Target, the DUF5655 domain-containing protein: MSEELSDFFALPPFKADEALVKLRRDLRELKPLAEKGTGELVRFEWKGLPVIELSLQAGDKPALAVSLAKKPSQRPDWLKQTLSSSADVRKWLDELKRSLKRWDDED

Starting antibody Fv, with each chain numbered sequentially from its first residue: VH: QVQLVESGGGSVQPGRSLRLSCEASGFTFSTAMMHWVRQPPGKGLEWVSSILSGGGLIAYADSVKGRFTISRDNARNSLYLQMNSLRLEDTAFYYCAKLLPWIPGPENLFDYWGQGTLVTVSS VL: QSVLTQPPSASGTPGQRVTISCSGSSSNFDFGGVYWYQQLPGTAPKLLIYRNNIRASGVPDRFSGSRSGTSASLAISGLRSEDEADYYCAAYDDDPLGVYVFGTGTKVTVL

This is the structural model for those sequences.
Amino acid sequence: MSEELSDFFALPPFKADEALVKLRRDLRELKPLAEKGTGELVRFEWKGLPVIELSLQAGDKPALAVSLAKKPSQRPDWLKQTLSSSADVRKWLDELKRSLKRWDDED
Amino acid sequence: QVQLVESGGGSVQPGRSLRLSCEASGFTFSTAMMHWVRQPPGKGLEWVSSILSGGGLIAYADSVKGRFTISRDNARNSLYLQMNSLRLEDTAFYYCAKLLPWIPGPENLFDYWGQGTLVTVSS
Amino acid sequence: QSVLTQPPSASGTPGQRVTISCSGSSSNFDFGGVYWYQQLPGTAPKLLIYRNNIRASGVPDRFSGSRSGTSASLAISGLRSEDEADYYCAAYDDDPLGVYVFGTGTKVTVL
Repeated sequence: MSEELSDFFALPPFKADEALVKLRRDLRELKPLAEKGTGELVRFEWKGLPVIELSLQAGDKPALAVSLAKKPSQRPDWLKQTLSSSADVRKWLDELKRSLKRWDDED
Repeated sequence: QVQLVESGGGSVQPGRSLRLSCEASGFTFSTAMMHWVRQPPGKGLEWVSSILSGGGLIAYADSVKGRFTISRDNARNSLYLQMNSLRLEDTAFYYCAKLLPWIPGPENLFDYWGQGTLVTVSS
Repeated sequence: QSVLTQPPSASGTPGQRVTISCSGSSSNFDFGGVYWYQQLPGTAPKLLIYRNNIRASGVPDRFSGSRSGTSASLAISGLRSEDEADYYCAAYDDDPLGVYVFGTGTKVTVL
């Protein structure tokens, strides 16, 4: 009991660079997303429209800065978040998958 | 002050092994991507391998694939390069480095390099 | 594995402008831009420029970088004897993510 609770409170730091690399790989496999790089952000488009932006929040507070379009458009309204845990990444991926389904249904 | 100190270099015969170490201080090692870069005496820089903060491998240069293994111990602030089946062309200074990431970071954007450790492979 | 190509040498007299080219590909330059390093004899490389044209902290403004398509350039204006060194471009490749590539290197001689 107390050893398991101690392990829970001593969770390892979030490895944002690891998460970025894995997330980029996962997104490259999600149709119809297409990666479009500019050198400053990791970007994905849905059918030619910008829908995802990712960046590494560097320094001693490791996190991912992510943006997800509310709807695909040339200049979307962005839902911006800071992801600081593997659980945060999983929740964001779930929201992305729901968005992809919604956009496909509405197209 | 940021320091990267390489060790473990030396002279060995072809086919033998060496293990390089790099001790880091002055920054949070456990959140940093790390690199090995080598330079044969009198020649250009060659990237060798990189490792993510949690130990995930990025890649190896084609010239070292299957022979070299990059690793890290975050509890000891240490980066390693295990070099097996050494060849004459592996003779080089080996640098431990923290390079800028490809993604925008904080204002304090510096590379950090060690001074290098020499590996000589000769008969 | 990709290659960044530089001329093997360049030279100038004190006060002149010297430029060094670096040829790469869009997979090299679109992802993180071009980095430039100076290496004085017997020392570790020193970062001069990152993301094509941004000077690293403490680097004099007579060093400048530029990129056009798959070609990049480092310019040294007001050349000084202490600028005699080897210069390398570098870039990340995007597949696999974060593979790093150095250019072939350019020896700058001050005449």

Nothing here comes from a lab bench: the structures are computed, and each effect is judged by the interface score of a structure prediction model.

**Candidate 1: VH G54A and VL G32Y**

What happens when CDR-H2 gains a methyl group at position 54 and CDR-L1 gains a tyrosine at position 32?

Prediction: the pair is inferior by the score, and the starting design remains the current lead. In that lead, the backbone of VH Gly54 hydrogen-bonds to target Glu18, while VL Gly32 only brushes target Gly39. With both mutations, the model cannot settle on a reliable interface. The pair alone does not show which mutation is responsible.

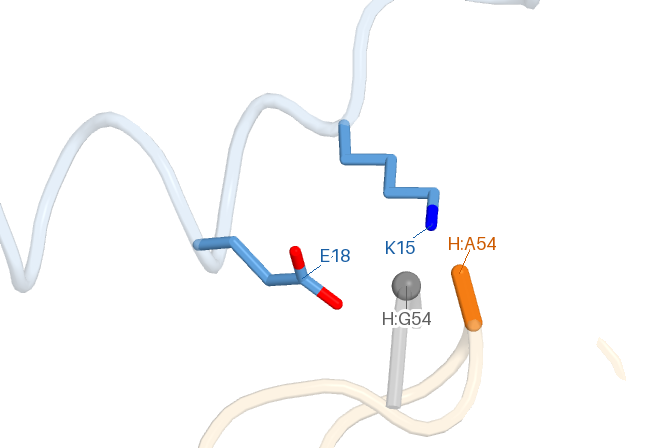
Close-up of VH G54A beside target Lys15 and Glu18, with the old side chain gray, the new one orange and the target residues blue. The close-ups each come from a single predicted structure, whose polar contacts are dashed; the discussion ignores those that don't recur across predictions.

**Candidate 2: VH G54A alone**

What does the CDR-H2 mutation do without its light-chain partner?

Prediction: computed binding goes down sharply, and the lead is unchanged. The backbone contact from VH Gly54 to target Glu18 is no longer placed with confidence. Alanine adds only a methyl group, so the likely inference is that this spot depends on glycine's small size or flexibility. Why the fall is larger here than with VL G32Y present is not clear from the contacts.

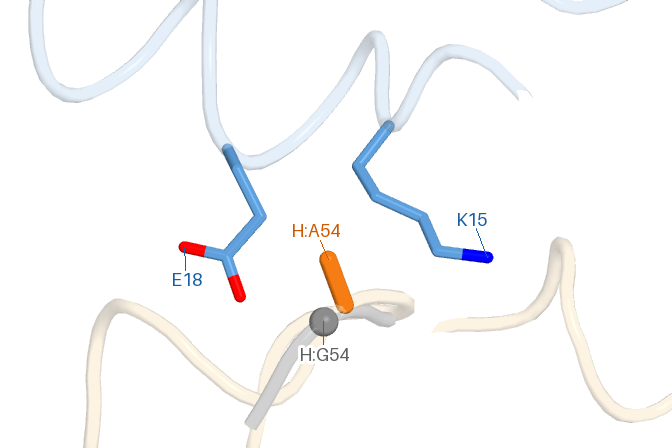
VH G54A modelled on the earlier pose, near target Lys15 and Glu18.

**Candidate 3: VH L57W and VH I103F**

Can larger aromatic side chains serve at the end of CDR-H2 and in CDR-H3?

Prediction: predicted affinity is higher, and this candidate becomes the current lead. VH Leu57 has no lasting target contact, whereas Trp57 lightly touches target Glu18 and Arg25. VH Ile103 sits against target Leu20 and Ser55; Phe103 lies against Leu41 and Val42 instead, and its backbone pairs with that of Leu56. The broader aromatic surface plausibly suits this greasy patch, though the two mutations are not tested apart.

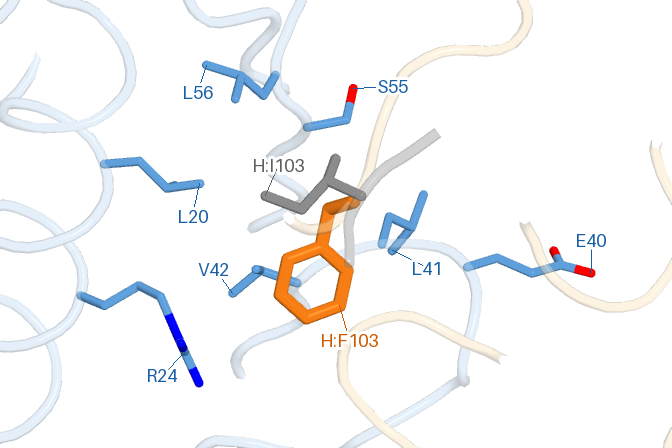
VH I103F among target residues including Leu20, Leu41, Val42 and Leu56.

**Candidate 4: VL D30N**

What if the aspartate in CDR-L1 gives up its charge but keeps nearly the same size?

Prediction: the mutation is strongly damaging in this background, so the lead stands. VL Asp30 rests on target Gly37 and shares backbone hydrogen bonds with Thr38 and Gly39; with Asn30 the modelled interface is no longer dependable. Asparagine has a backbone too, so the listed contacts do not explain why so small a change costs so much.

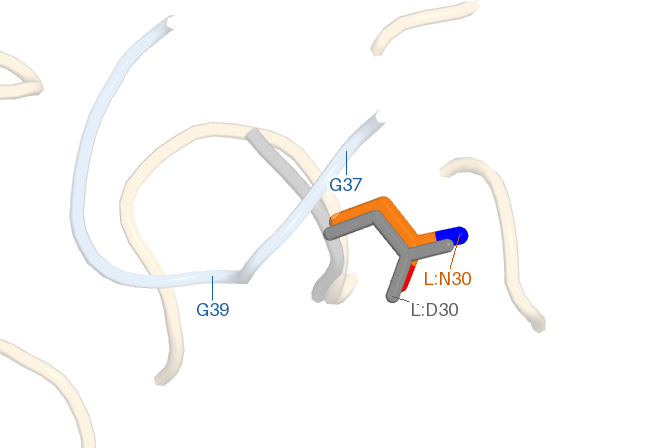
VL D30N modelled on the earlier pose, near target Gly37 and Gly39.

**Candidate 5: VH L109I, VL F31M and VL L97Y**

How does the lead respond to three changes at once, in CDR-H3, CDR-L1 and CDR-L3?

Prediction: the trio is inferior by the score and is not carried forward. VH Leu109 rests on target Ala58, a contact Ile109 does not keep. VL Met31 grazes Thr38 where Phe31 grazed Arg24. VL Tyr97 does gain a hydrogen bond to Arg24, but the whole pose shifts, and VH Thr31 and Ser53 lose contacts with the target. One new polar contact does not make up for the rest, and the blame cannot be divided.

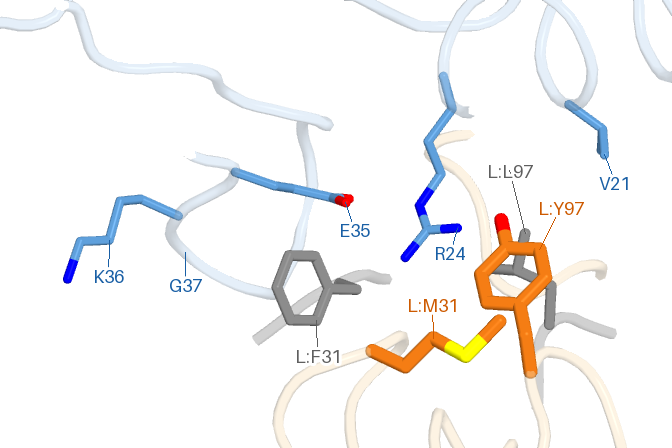
VL F31M and L97Y near target residues including Arg24, Glu35 and Lys36.

**Candidate 6: VH L52K**

Can a long, positively charged side chain replace the leucine in CDR-H2, with acidic target residues nearby?

Prediction: computed binding goes down by a wide margin, and the lead holds. VH Leu52 nestles against target Asp17, Glu18 and Val21. Lysine could in principle attract the two acids, yet the model finds no trustworthy placement. A reasonable inference is that the greasy character of leucine matters more here than a possible charge pairing.

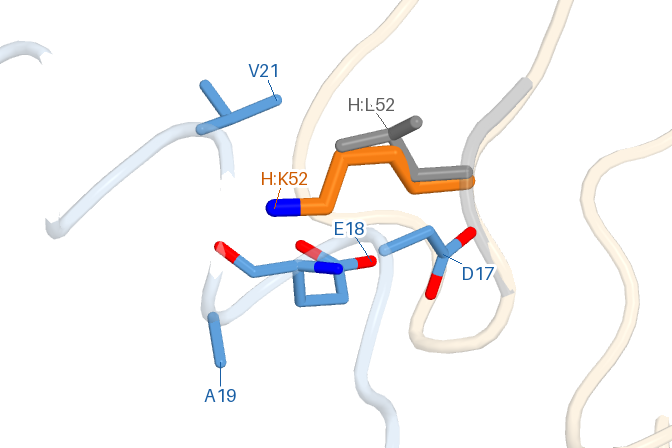
VH L52K modelled on the earlier pose, near target Asp17, Glu18 and Val21.

**Candidate 7: VH G54R and VH L109W**

Would a large basic residue in CDR-H2 and a large aromatic one in CDR-H3 be accepted together?

Prediction: the pair is severely damaging, and the lead does not change. Confidence is lost both in the backbone bond from VH position 54 to target Glu18 and in the contact from position 109 to Ala58. Arginine is far bulkier than the alanine already disfavored at position 54, which fits a need for glycine, but L109W may share the blame.

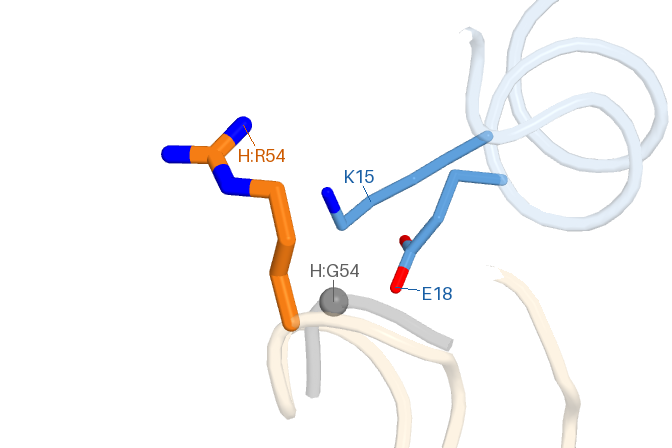
VH G54R modelled on the earlier pose, near target Lys15 and Glu18.

**Candidate 8: VH F103M and VL D30G**

Can a flexible methionine stand in for the CDR-H3 phenylalanine while CDR-L1 loses its aspartate side chain?

Prediction: predicted affinity is much lower, so both mutations are dropped. VH Phe103 covers target Leu41 and Val42 and pairs through its backbone with Leu56; VL Asp30 meets Gly37, Thr38 and Gly39. Neither set of contacts is recovered with confidence. Methionine is greasy but not aromatic, which may matter, although the pair cannot separate the two effects.

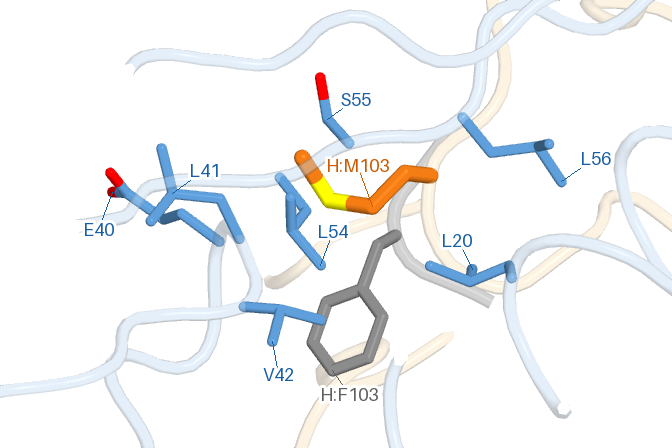
VH F103M modelled on the earlier pose, near target residues including Leu41, Val42 and Leu56.

**Candidate 9: VH G56D**

What does an added negative charge do at the third glycine of CDR-H2?

Prediction: the mutation is tolerated, with a score about level with the lead, which stays in place. The backbone at VH position 56 keeps its hydrogen bond to target Glu18, even though the new acid sits near that like-charged residue. VH Trp57 gains contact with Glu18, Val21 and Lys22, while Thr31, Ser53 and Pro101 each lose one. These gains and losses may roughly cancel.

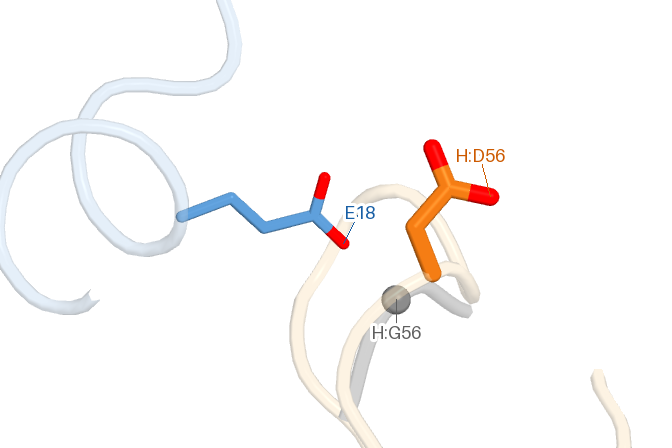
VH G56D beside target Glu18.

**Candidate 10: VH L52Y and VL D94N**

Does an aromatic residue work at VH position 52 while the CDR-L3 aspartate becomes neutral?

Prediction: this pair is heavily damaging, and the lead remains. VH Leu52 contacts target Asp17, Glu18 and Val21, and VL Asp94 forms salt bridges with Arg24 and Arg28. Asparagine carries no charge, so it cannot maintain those bridges; tyrosine is bulkier and more polar than leucine. Either change could contribute to the loss of a confident interface.

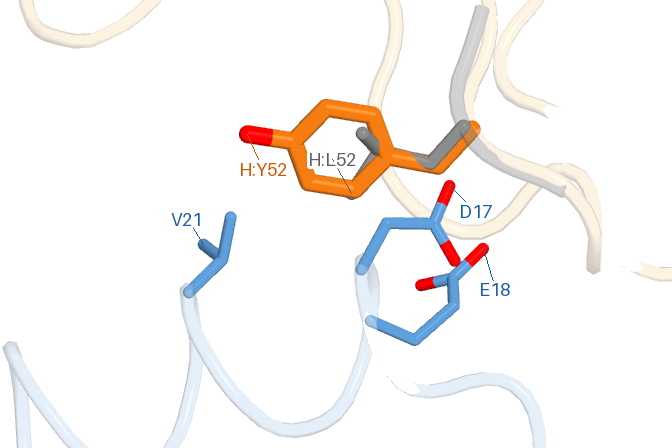
VH L52Y modelled on the earlier pose, near target Asp17, Glu18 and Val21.

**Candidate 11: VH G55I**

Can the middle glycine of CDR-H2 carry a branched, greasy side chain?

Prediction: computed binding falls steeply, leaving the lead as it was. The backbone of VH Gly55 hydrogen-bonds to target Glu18, and with Ile55 that arrangement is not reliably reproduced. Isoleucine is much larger and stiffer than glycine, so the loop probably cannot accommodate it and still meet Glu18.

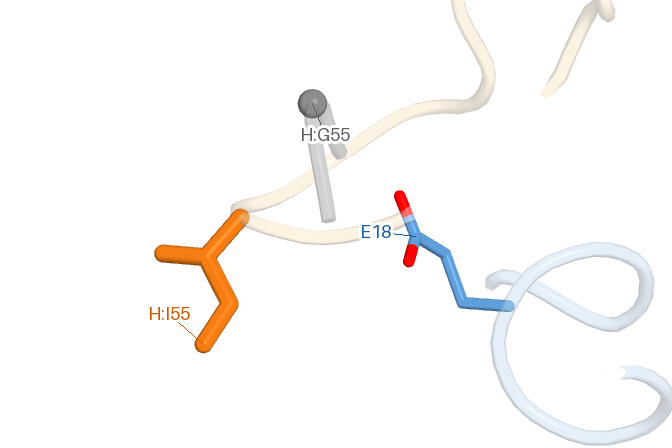
VH G55I modelled on the earlier pose, near target Glu18.

**Candidate 12: VH G56D, VH W102E and VL P96Q**

What if G56D returns, joined by an acid in CDR-H3 and a polar residue in CDR-L3?

Prediction: the trio is superior by the score and becomes the current lead. VH Trp102 lies on target Val21, whereas Glu102 forms a salt bridge with Arg24, a natural match of opposite charges. VH Asp56 retains the backbone bond to Glu18, and VL position 96 has no lasting target contact before or after. G56D alone is neutral, so W102E is a plausible contributor, but it is never tested by itself.

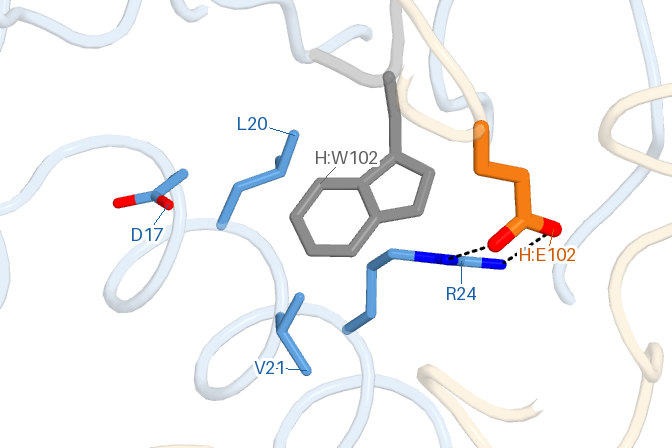
VH W102E near target residues including Val21 and Arg24.

**Candidate 13: VH E107M and VH N108V**

Do two greasy side chains improve the later part of CDR-H3?

Prediction: the change is very damaging, and neither mutation is kept. VH Glu107 only skims target Ala58 and Gly59, and Asn108 only skims Leu56; the replacements hold no steady contact at all. Losing such light touches hardly accounts for so large a drop, and the contacts offer no fuller explanation.

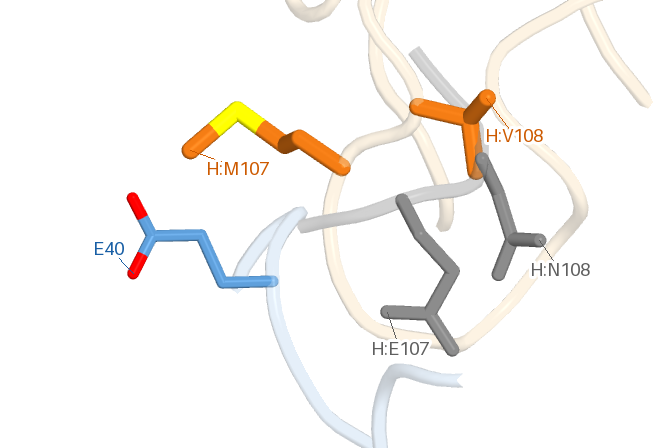
VH E107M and N108V near target Glu40.

**Candidate 14: VH L52P and VH S53Q**

How does CDR-H2 cope with a rigid proline next to a longer polar residue?

Prediction: predicted affinity is far lower, and the lead is retained. VH Leu52 contacts target Asp17, Glu18 and Val21, while Ser53 hydrogen-bonds to Asp17 through both backbone and side chain. None of this is confidently placed afterwards. Proline restricts the backbone and glutamine is larger than serine, so both are suspects.

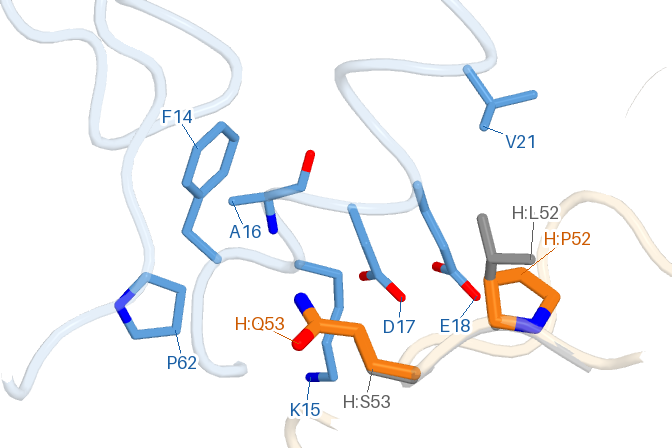
VH L52P and S53Q modelled on the earlier pose, near target residues including Asp17, Glu18 and Val21.

**Candidate 15: VH L52M, VH G55Y and VH P106E**

Is a milder, still greasy swap at position 52 acceptable alongside a tyrosine at 55 and an acid at 106?

Prediction: the combination is inferior by a large margin, so the lead goes on unchanged. At risk are the leucine contacts with target Asp17, Glu18 and Val21, the Gly55 backbone bond to Glu18, and the Pro106 contact with Ala58. G55I already shows that a large residue at 55 can be costly, so G55Y is a likely contributor; L52M cannot be judged separately.

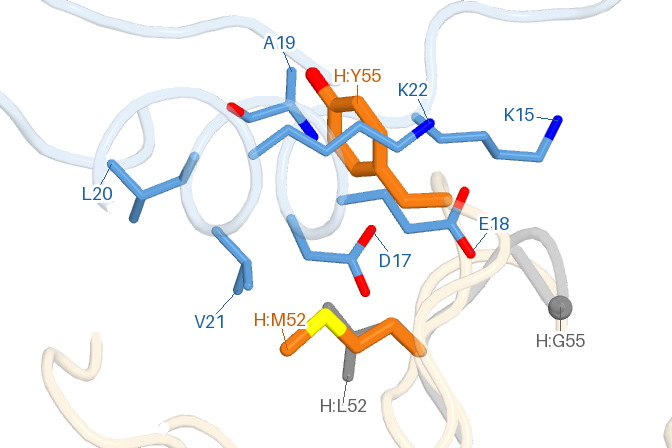
VH L52M and G55Y modelled on the earlier pose, near target residues including Asp17, Glu18 and Val21.

**Candidate 16: VL D30N, in the newer background**

Does the CDR-L1 mutation from Candidate 4 behave the same way in the present lead?

Prediction: here it is advantageous, and the candidate becomes the current lead. In this background VL Asp30 only grazes target Gly37, and Asn30 grazes both Gly37 and Thr38. With less contact at stake, the swap may be easier to absorb, but so small a gain in touch does not really explain the improvement. The same mutation can evidently change sign with its surroundings.

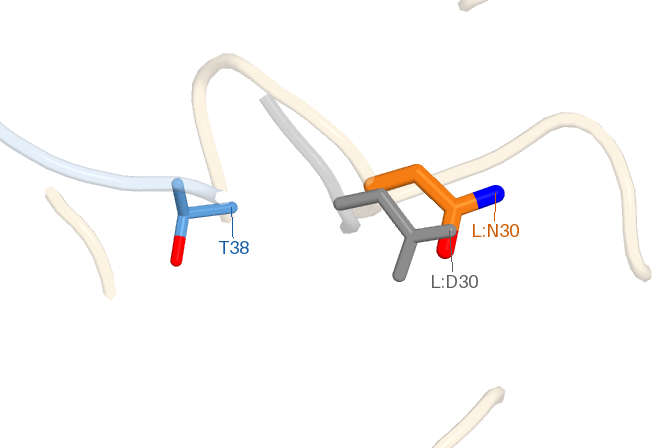
VL D30N beside target Thr38.

**Candidate 17: VH L52A, VH S53F and VL F31Y**

What follows from trimming position 52, enlarging position 53 and adding a hydroxyl at VL position 31?

Prediction: the trio is badly damaging, and the lead is not replaced. VH Leu52 again loses its confident contacts with target Asp17, Glu18 and Val21, Ser53 its hydrogen bonds to Asp17, and VL Phe31 its packing against Glu35 and Lys36. Alanine is too small to cover what leucine covers, and phenylalanine cannot offer serine's side-chain hydrogen bond. The shares of blame stay unknown.

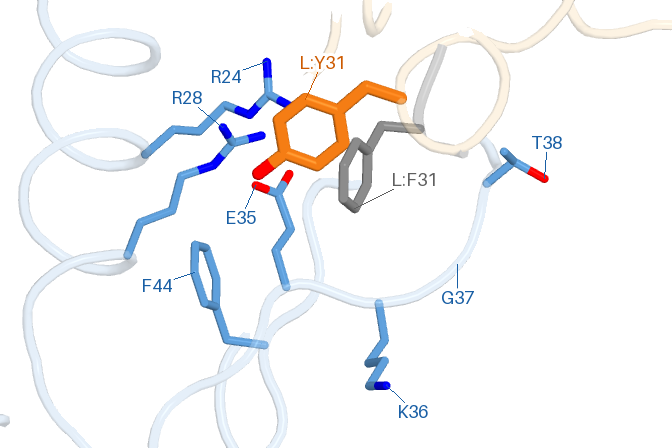
VL F31Y modelled on the earlier pose, near target residues including Glu35, Lys36 and Thr38.

**What this target wants from a binder**

The best design overall is Candidate 16, which carries VH L57W, I103F, G56D and W102E with VL P96Q and D30N. It is predicted to be far superior to the starting design.

Final design: VH: QVQLVESGGGSVQPGRSLRLSCEASGFTFSTAMMHWVRQPPGKGLEWVSSILSGGDWIAYADSVKGRFTISRDNARNSLYLQMNSLRLEDTAFYYCAKLLPEFPGPENLFDYWGQGTLVTVSS VL: QSVLTQPPSASGTPGQRVTISCSGSSSNFNFGGVYWYQQLPGTAPKLLIYRNNIRASGVPDRFSGSRSGTSASLAISGLRSEDEADYYCAAYDDDQLGVYVFGTGTKVTVL

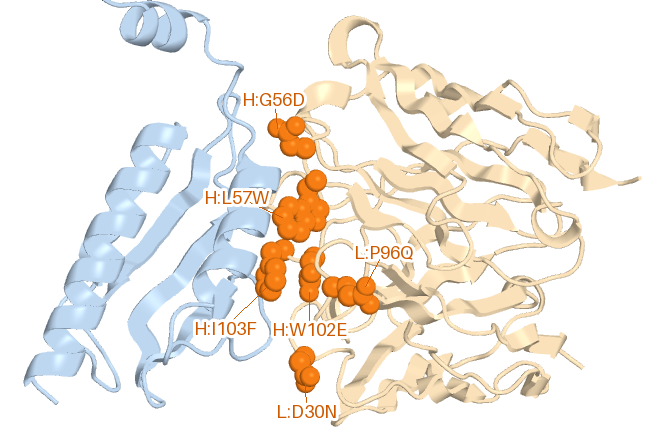
The whole final complex, with the target pale blue, the binder pale orange and the side chains that differ from the start shown as orange spheres.

The predictions favor a CDR-H2 that meets target Asp17, Glu18 and Val21 closely. VH position 52 favors leucine: lysine alone is very costly, and every other replacement fails in company. Positions 54 and 55 favor glycine, whose backbone reaches Glu18; alanine at 54 and isoleucine at 55 are each damaging alone. Position 56 is more forgiving and accepts aspartate. Serine at 53, which hydrogen-bonds to Asp17, looks worth keeping, though it is only challenged alongside changes at 52.

In CDR-H3, an aromatic residue at 103 suits the greasy surface of target Leu41 and Val42, and an acid at 102 suits Arg24. Both arrive with other mutations, so their individual value remains an inference. Positions 107 and 108 are best left alone, even though their contacts are slight.

On the light chain, an acid at VL position 94 faces the basic residues Arg24 and Arg28, and a greasy residue at 97 lies along the same arginine-rich stretch; the evidence against replacing either comes only from combinations. VL position 30 depends on its background, so it deserves retesting whenever the lead changes.

What to avoid, on these predictions, is bulk at VH glycines 54 and 55, charge at VH 52, and the assumption that a mutation's effect carries over unchanged from one background to another.